Mutating an antibody Fv against a bacterial XRE family transcriptional regulator

The target, an XRE family transcriptional regulator: MIRIPSNRTPPHPGEMLLEEFLIPMNLTQRDLADAIHVPYQHINGIVNGRCNITPSTALRLPKFFGMSADFWMNVQVRWDSFYEILDKN

The starting Fv, numbered sequentially along each chain: VH: QVQLVESGGGVVQPGRSLRLSCASSGFTDEGNVMHWVRQPPGKGLEWVAFIVEDDDTKYYSDSVKGRFTISRDNSKNTVYLQMNSLRAEDTALYYCAREGEDADIVNFIDYWGQGTLVTVSS VL: EIVLTQSPSSLSASVQDRVTITCRASQVRRRRSAWFQQKPGKAPKLLIYAANKLQSGVPSRFRGSGSGTDFTLTISSLQPEDFATYYCQQKMYLYETFGGGTKVDIK

This is the structural model for those sequences.
């Protein structure tokens, strides 16, 4: 069960990817795209908040970062759930 | 020299349609995101739409959703805005704008055309 | 729906004054805000991107920052050429939005 923070908007997967992985590891968006064999525009879209992490991408990220696919899907679900709760309220 | 040139503006009556064009030239990168941003006379900037050129992903502001369609023609380096069911509140100077490519961070609009004026009046 | 509330809507200041313009959002996101300058009859010009980065050719007297629910543009020593209207932006995850603008007049 994913917890929704009561007093803060959860990070978008693109914010998480950029701020907690790419920047600290001194990796470019193009480096990541090449490493996991996805188009650059897909990574760029995630970072810019234009698109979500898909299950396909989530399955590729662990090979590069050593995190589970569940981690990335949980970040996306927390983001999506936060906006669903706000829309209902 | 990089250049964005808008065209297709004019005076139309409410309920009518108009198509704007934005021709890009001189860019050496493979620019990926183009925007339309409008400015009513004497008012502030209002984002209208963007298109991601590589995969045709499109987003619209709520004020135009369902009435306007953004599109592109790869062979002409041109982005279009089809504006249907025009209203008086659509009167504005319409800018074409392009995001910069070279950031390893979030991309932002970096290039603007000079705009094309749309006036919707009876 | 998230709205950017920009303040003040206008101000007058003397050359060499420090000027601060503020945008309020429900939450300021890292590297997601920008500031644009627009002079009469001209297209907008990007000044600050990714919260605090200066666009090429922009003088260092311009500075961007943000915390909590506010992000700001500061001009540390206003110059005559800084007479313009300024717009904030924050990239939203499904759309873009601009603040209402701040007109800066030099006394």
């Amino acid at each position: 069960m994913i917890r929704i923070p009561s007093n803060r908007t959860p990070p978008h997967p693109g914010e998480m990817l950029l701020e907690e992985f790419l920047i600290p590891m001194n990796l470019t968006q193009r480096d990541l795209a090449d490493a996991i064999h996805v188009p650059y525009q897909h990574i760029n879209g995630i970072v810019n908040g234009r698109c979500n992490i898909t299950p396909s991408t989530a399955l590729r990220l662990p090979k590069f970062f050593g995190m589970s696919a569940d981690f990335w899907m949980n970040v996306q679900v927390r983001w999506d759930s936060f906006y669903e709760i706000l829309d209902k309220n | 020299q990089v250049q964005l040139v808008e065209s297709g503006g004019g005076v139309v009556q409410p309920g009518r349609s108009l198509r704007l064009s934005c021709a890009s030239s001189g860019f050496t990168d493979e620019g990926n995101v183009m925007h339309w941003v409008r400015q009513p006379p004497g008012k502030g900037l209002e984002w209208v739409a963007f298109i991601v050129e590589d995969d045709d992903t499109k987003y619209y502001s709520d004020s135009v959703k369902g009435r306007f369609t953004i599109s592109r023609d790869n062979s002409k380096n041109t982005v279009y805005l089809q504006m249907n069911s025009l209203r008086a509140e659509d009167t504005a100077l319409y800018y074409c704008a392009r995001e910069g490519e070279d950031a390893d961070i979030v991309n932002f609009i970096d290039y603007w055309g000079q705009g094309t004026l749309v006036t919707v009046s009876s | 729906e998230i709205v950017l509330t920009q303040s003040p809507s206008s101000l007058s200041a003397s050359v060499q004054d420090r000027v601060t313009i503020t945008c309020r959002a429900s939450q300021v996101r890292r590297r997601r805000s920008a500031w644009f300058q627009q002079k009469p009859g001209k297209a907008p010009k990007l000044l600050i991107y990714a919260a605090n980065k200066l666009q090429s050719g922009v003088p260092s007297r311009f500075r961007g920052s943000g915390s909590g629910t506010d992000f700001t543009l500061t001009i540390s020593s206003l110059q005559p050429e800084d007479f313009a209207t300024y717009y904030c932006q924050q990239k939203m995850y499904l759309y873009e939005t601009f603040g209402g603008g701040t007109k800066v007049d030099i006394k």

All structures and binding outcomes here were predicted by computation, and none was measured.

In the first trial, the binder bearing heavy-chain E101W with light-chain R29T and R31F was predicted to fall far short of the reference, initially the starting design. Light-chain Arg29 and Arg31 had formed salt bridges with the target's Glu15 and Glu19, while heavy-chain Glu101 only grazed the target. Removing both positive charges may have loosened the hold on this acidic helix, but the variant had no reliable pose to examine.

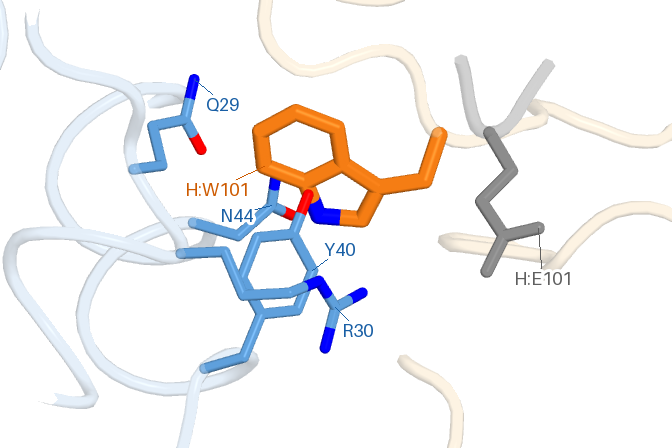
Heavy-chain E101W, overlaid on the earlier pose, near target Gln29, Arg30, Tyr40 and Asn44, with the old side chain gray, the new one orange and the target's residues blue. Throughout, dashed lines are the polar contacts of just the one model drawn; some don't hold up in repeat predictions, and the text doesn't count them.

Heavy-chain I105M and V106I with light-chain R31K gave a much worse predicted binder. In CDR-H3, Ile105 had hydrogen-bonded through its backbone to the target's Gln29, and Val106 had rested lightly against target Leu18, Val47 and Asn48. The mutations were chemically mild, yet no convincing complex emerged, and the old contacts did not explain why.

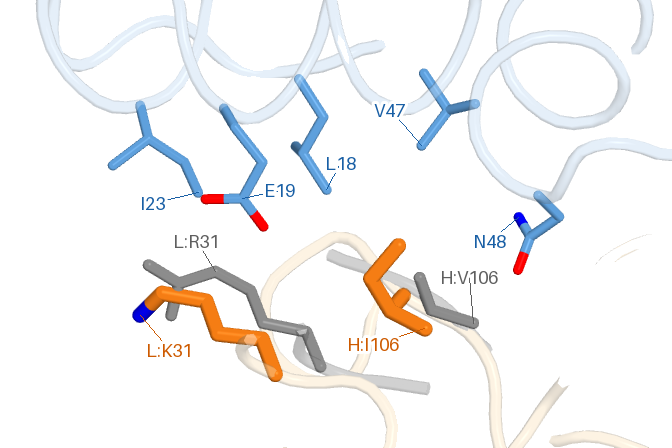
Heavy-chain V106I and light-chain R31K with target Leu18, Glu19, Ile23, Val47 and Asn48.

The variant with heavy-chain F50L and Y59L and light-chain R30S was judged detrimental to predicted binding. Both leucines lay against the target's Arg50, but the aromatic packing of Phe50 and the hydrogen bond from Tyr59 to that arginine's backbone were gone. Light-chain Arg30 had packed on target Glu19 and paired with Glu20, whereas serine made no lasting contact. A new backbone hydrogen bond between light-chain Leu94 and target Gly49 apparently did not compensate.

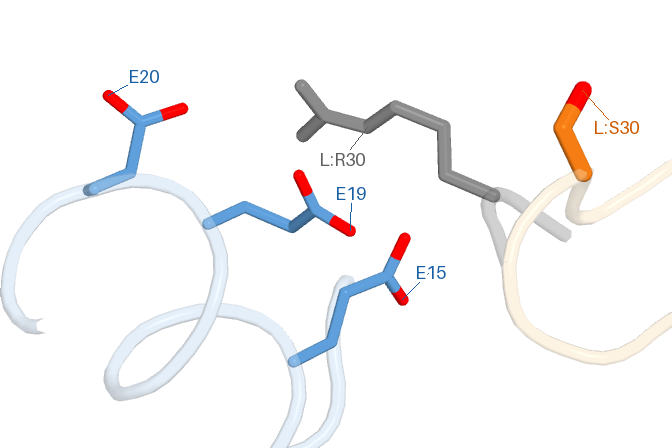
Light-chain R30S with target Glu15, Glu19 and Glu20.

The binder bearing heavy-chain D55G and A103D with light-chain Y93G outperformed the reference in the prediction and replaced it. Ala103 in CDR-H3 had hardly reached the target's Gln29. Aspartate hydrogen-bonded to target Thr28 and the backbone of Gln29 and Arg30, and formed a salt bridge with Arg30. These residues begin a helix, where exposed backbone amides suit a short acidic side chain, so this was the likeliest source of the gain, though it was not isolated. Heavy-chain position 55 made no steady contact either way, and light-chain Gly93 gave up the tyrosine's packing on target His12, Gly49 and Trp79.

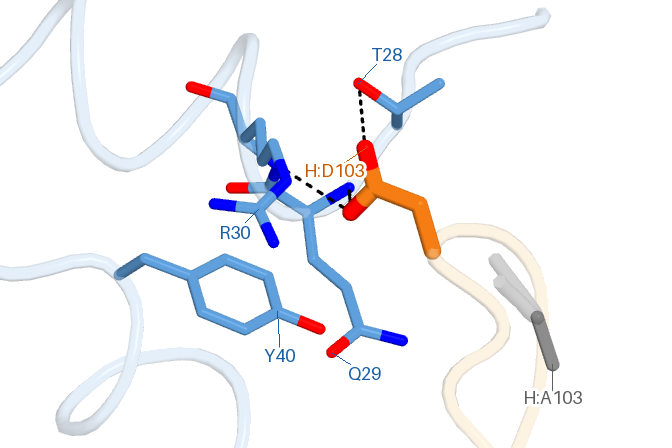
Heavy-chain A103D with target Thr28, Gln29, Arg30 and Tyr40.

Heavy-chain Y59F with light-chain R30Y and G93L made a far worse binder in the model, with no dependable pose. Heavy-chain Tyr59 had only skimmed the target's Arg50, but light-chain Arg30 had been pairing with target Glu19 and Glu20, and tyrosine could not supply that charge. Crowding at light-chain position 93 was a less obvious explanation, since a tyrosine had fitted there at the start.

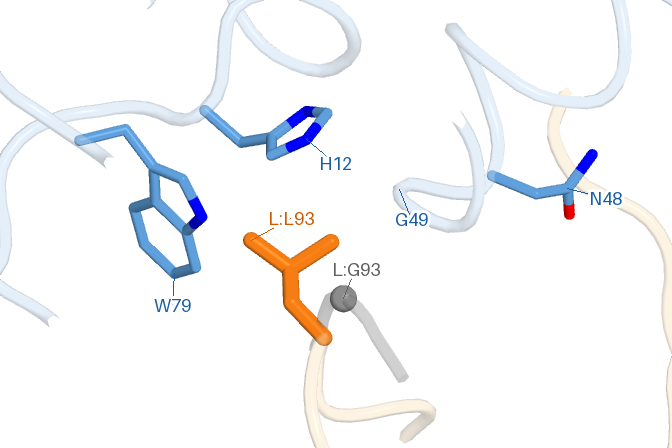
Light-chain G93L with target His12, Asn48, Gly49 and Trp79.

Combining heavy-chain V106P with light-chain R29I and R31M was predicted to be strongly detrimental. Light-chain Arg29 had hydrogen-bonded to the backbone of target Thr9 and Pro10 as well as pairing with Glu15, and Arg31 had paired with Glu19. Hydrophobic side chains could offer none of this, and proline may also have strained CDR-H3. The complex was too uncertain to separate these possibilities.

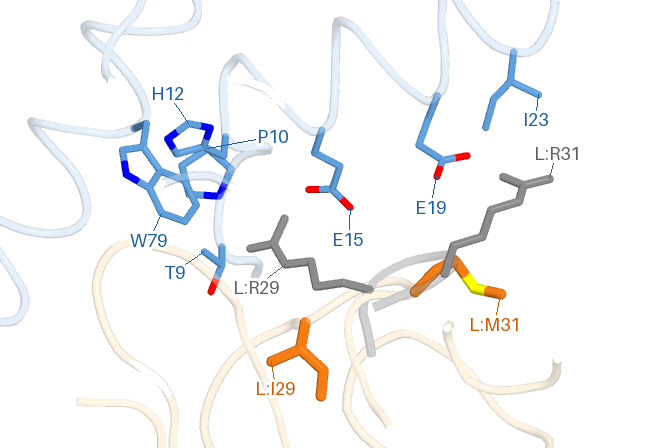
Light-chain R29I and R31M, overlaid on the earlier pose, with target Thr9, Pro10, Glu15, Glu19 and Ile23.

The binder bearing heavy-chain E101A and N107D with light-chain E96R was computed to underperform the reference by a wide margin. Heavy-chain Ala101 traded a salt bridge with the target's Arg30 for packing on Tyr40. Asp107 kept the asparagine's hydrogen bonds to target Asn44 and Asn48 and even added a salt bridge with Arg50. However, light-chain Glu96 had been a partner of that same arginine, and Arg96 now put a positive charge beside it. This reversal was the most plausible cause of the loss.

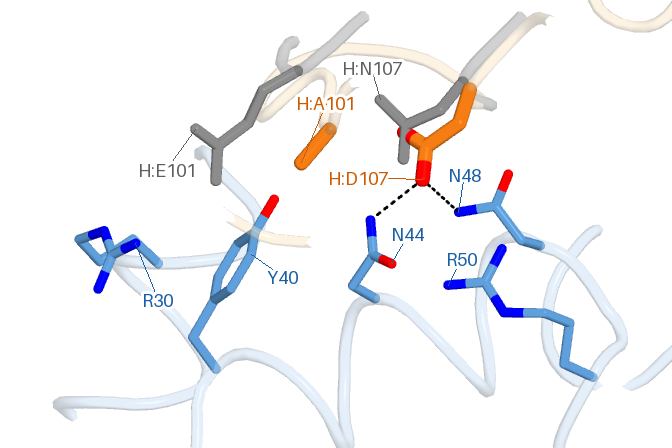
Heavy-chain N107D and E101A with target Arg30, Tyr40, Asn44, Asn48 and Arg50.

Heavy-chain D103Y with light-chain R29W and R31N yielded a much poorer predicted binder. Heavy-chain Tyr103 retained none of the aspartate's hold on target Thr28, Gln29 and Arg30. Light-chain Trp29 packed on the target's Trp79 in place of the arginine's bonds to Thr9, Pro10 and Glu15, and Asn31 reduced the salt bridge with Glu19 to a hydrogen bond. Both chains had thus given up polar anchors, which aromatic bulk seemingly could not replace.

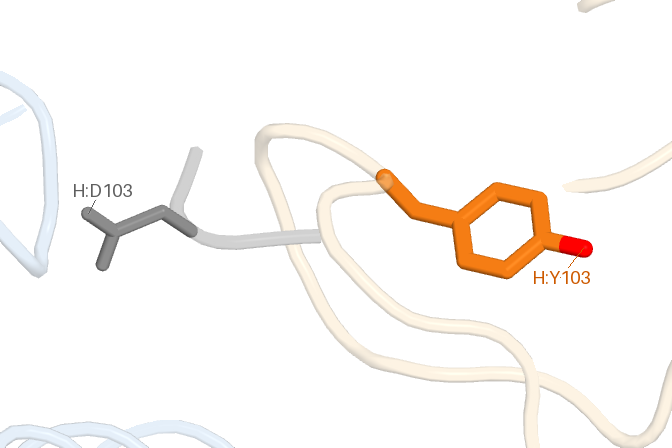
Heavy-chain D103Y, with the old binder overlaid on the new pose and no target residue near enough to be drawn.

The variant with heavy-chain D104R and light-chain R31F and M92Y was predicted to be beneficial and became the reference. Light-chain Met92 had packed only on the target's Thr9. Tyrosine spread across Thr9, Pro10, Trp79 and Phe82 and hydrogen-bonded to the backbone of Pro10, a good match for a ring with a polar tip. Heavy-chain Arg104 turned glancing contacts into a hydrogen bond with target Asn26 and packing on Thr28. Light-chain Phe31 kept the packing on target Glu19 and Ile23, while light-chain Arg32 took over the salt bridge with Glu19. No single mutation could be credited, but R31F had also been in the first trial, so a charge at that position was evidently dispensable in the right company.

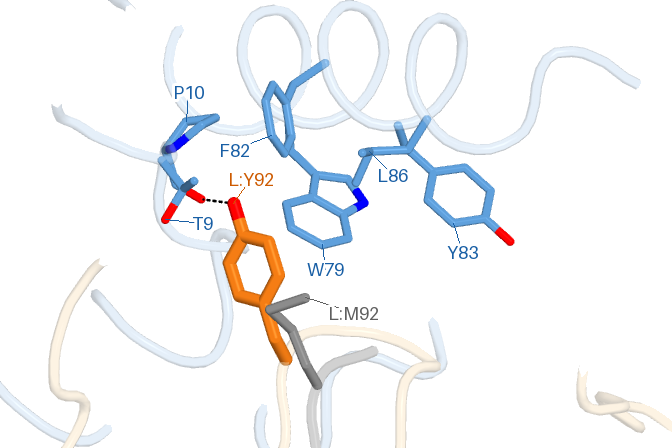
Light-chain M92Y with target Thr9, Pro10, Trp79, Phe82, Tyr83 and Leu86.

The binder bearing heavy-chain T57S and Y59N with light-chain R32K underperformed the reference in the model. The heavy-chain positions had been marginal to the interface, but light-chain Arg32 had hydrogen-bonded to the backbone of target Gly14 and Val47, packed on Glu15 and paired with Glu19. Lysine held none of these contacts, the pose shifted, and light-chain Arg29 lost Glu15. The site appeared to need arginine's branched set of hydrogen-bond donors as well as its charge.

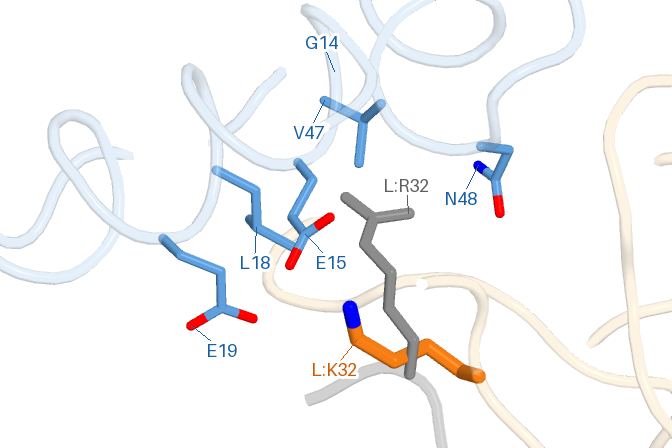
Light-chain R32K with target Gly14, Glu15, Glu19 and Val47.

Heavy-chain F50Y, V52I and V106L gave a worse predicted binder, although each added contact. Tyr50 hydrogen-bonded to the target's Arg50, Ile52 packed on it, and Leu106 settled against target Leu18, Val47 and Asn48. Meanwhile light-chain Arg32 lost its bonds to target Glu19 and Val47, and heavy-chain Asp103 left target Tyr40. The larger leucine may have disturbed Arg32, since both approached Val47.

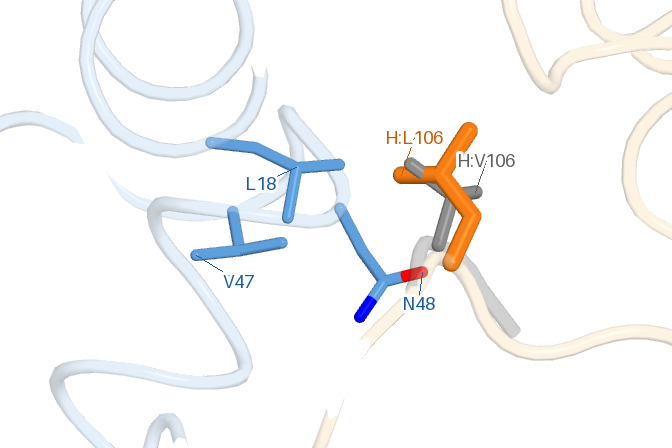
Heavy-chain V106L with target Leu18, Val47 and Asn48.

For heavy-chain F50N and I105L with light-chain Y95K, the computed verdict was strongly detrimental. Heavy-chain Leu105 kept the backbone bond to the target's Gln29 and added packing on Ile23. But heavy-chain Asn50 lost contact with target Arg50, and light-chain Lys95 abandoned the tyrosine's packing on target Tyr83 and Leu86. Heavy-chain Glu99 and Asn107 also let go of target Arg50 and Asn44, respectively. The two rings had probably helped to seat these polar contacts.

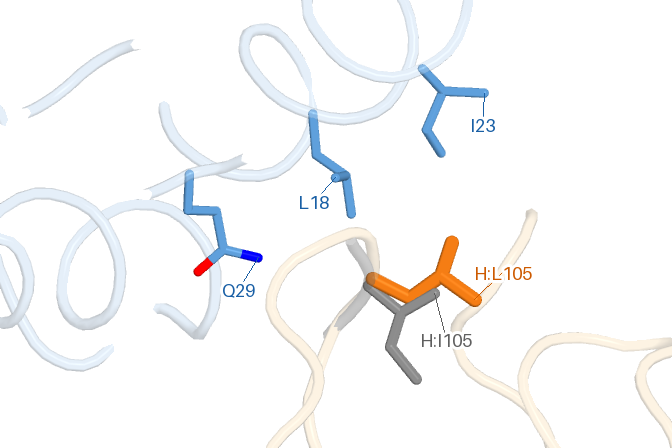
Heavy-chain I105L with target Leu18, Ile23 and Gln29.

The binder bearing heavy-chain F50Y and D103Y with light-chain K91E was predicted to trail the reference badly and found no credible pose. Light-chain Lys91 had sat near the like-charged target Arg50, so glutamate was chemically reasonable there. Any benefit may have been masked by the loss of heavy-chain Asp103 from target Thr28, Gln29 and Arg30, or by F50Y. Both heavy-chain mutations had already appeared in poorer variants.

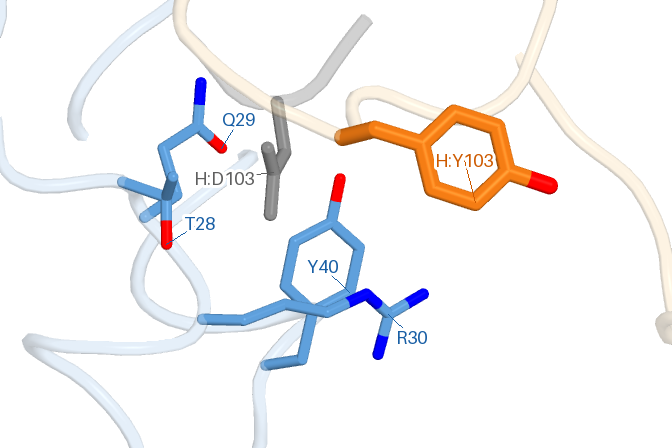
Heavy-chain D103Y with target Thr28, Gln29, Arg30 and Tyr40.

Heavy-chain D102E and V106P with light-chain G93D produced a far weaker predicted binder in a shifted pose. Heavy-chain Glu102 gained a backbone bond to the target's Gln29, but Pro106 and light-chain Asp93 touched even less of the target than their predecessors. Light-chain Arg32 lost target Glu19, light-chain Tyr92 lost Trp79, and heavy-chain Asp103 lost its bond to the Arg30 backbone. The harm seemed indirect, perhaps arising from altered loop shapes.

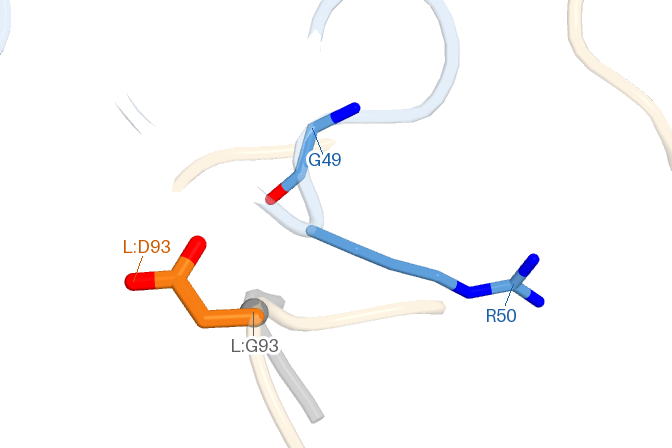
Light-chain G93D, with the old binder overlaid on the new pose, near target Gly49 and Arg50.

The variant with heavy-chain F50Q and D103S and light-chain F31N was modelled as detrimental. Heavy-chain Gln50 hydrogen-bonded to the target's Arg50 instead of packing on it. Ser103 kept the backbone bonds to target Gln29 but lost Thr28 and the bond to the Arg30 backbone. Light-chain Asn31 hydrogen-bonded to target Glu19 but no longer covered Ile23, and light-chain Arg32 lost its salt bridge. The new hydrogen bonds apparently did not repay these losses.

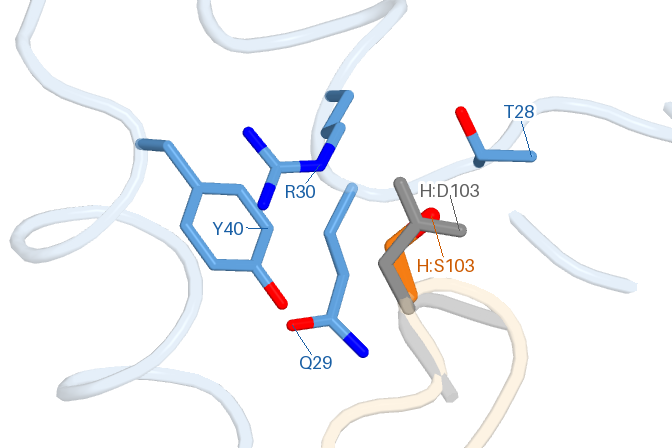
Heavy-chain D103S with target Thr28, Gln29, Arg30 and Tyr40.

The best design came from the ninth trial and carried heavy-chain D55G, A103D and D104R with light-chain R31F, M92Y and Y93G. It was predicted to bind far better than the start, with moderate confidence in the interface.

Its sequence was: VH: QVQLVESGGGVVQPGRSLRLSCASSGFTDEGNVMHWVRQPPGKGLEWVAFIVEDGDTKYYSDSVKGRFTISRDNSKNTVYLQMNSLRAEDTALYYCAREGEDDRIVNFIDYWGQGTLVTVSS VL: EIVLTQSPSSLSASVQDRVTITCRASQVRRFRSAWFQQKPGKAPKLLIYAANKLQSGVPSRFRGSGSGTDFTLTISSLQPEDFATYYCQQKYGLYETFGGGTKVDIK

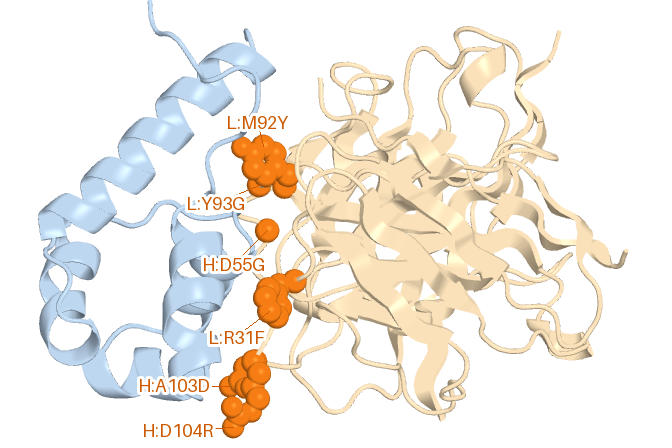
The final complex, with the target pale blue, the binder pale orange and the side chains that differ from the start as orange spheres.

Because mutations came in groups, each positional preference was an inference. On the light chain, the predictions favored arginines at 29 and 32, reaching the target's Glu15, Glu19 and nearby backbone, with Arg30 retained. They favored aromatic packing from Phe31 on target Glu19 and Ile23, from Tyr92 on Thr9, Pro10, Trp79 and Phe82, and from Tyr95 on Tyr83 and Leu86. On the heavy chain, they favored a short acidic residue at 103 against target Thr28, Gln29 and Arg30, Arg104 reaching Asn26, and a hydrogen-bonding side chain at 107 for Asn44 and Asn48. The target's Arg50 was best served by the ring of heavy-chain Phe50 and the charges of heavy-chain Glu99 and light-chain Glu96.

The predictions argued against another positive charge beside target Arg50, uncharged residues at light-chain 29, lysine at light-chain 32, tyrosine at heavy-chain 103, and proline or added bulk at heavy-chain 106. Extra contacts were generally not favored when these anchors were lost along the way.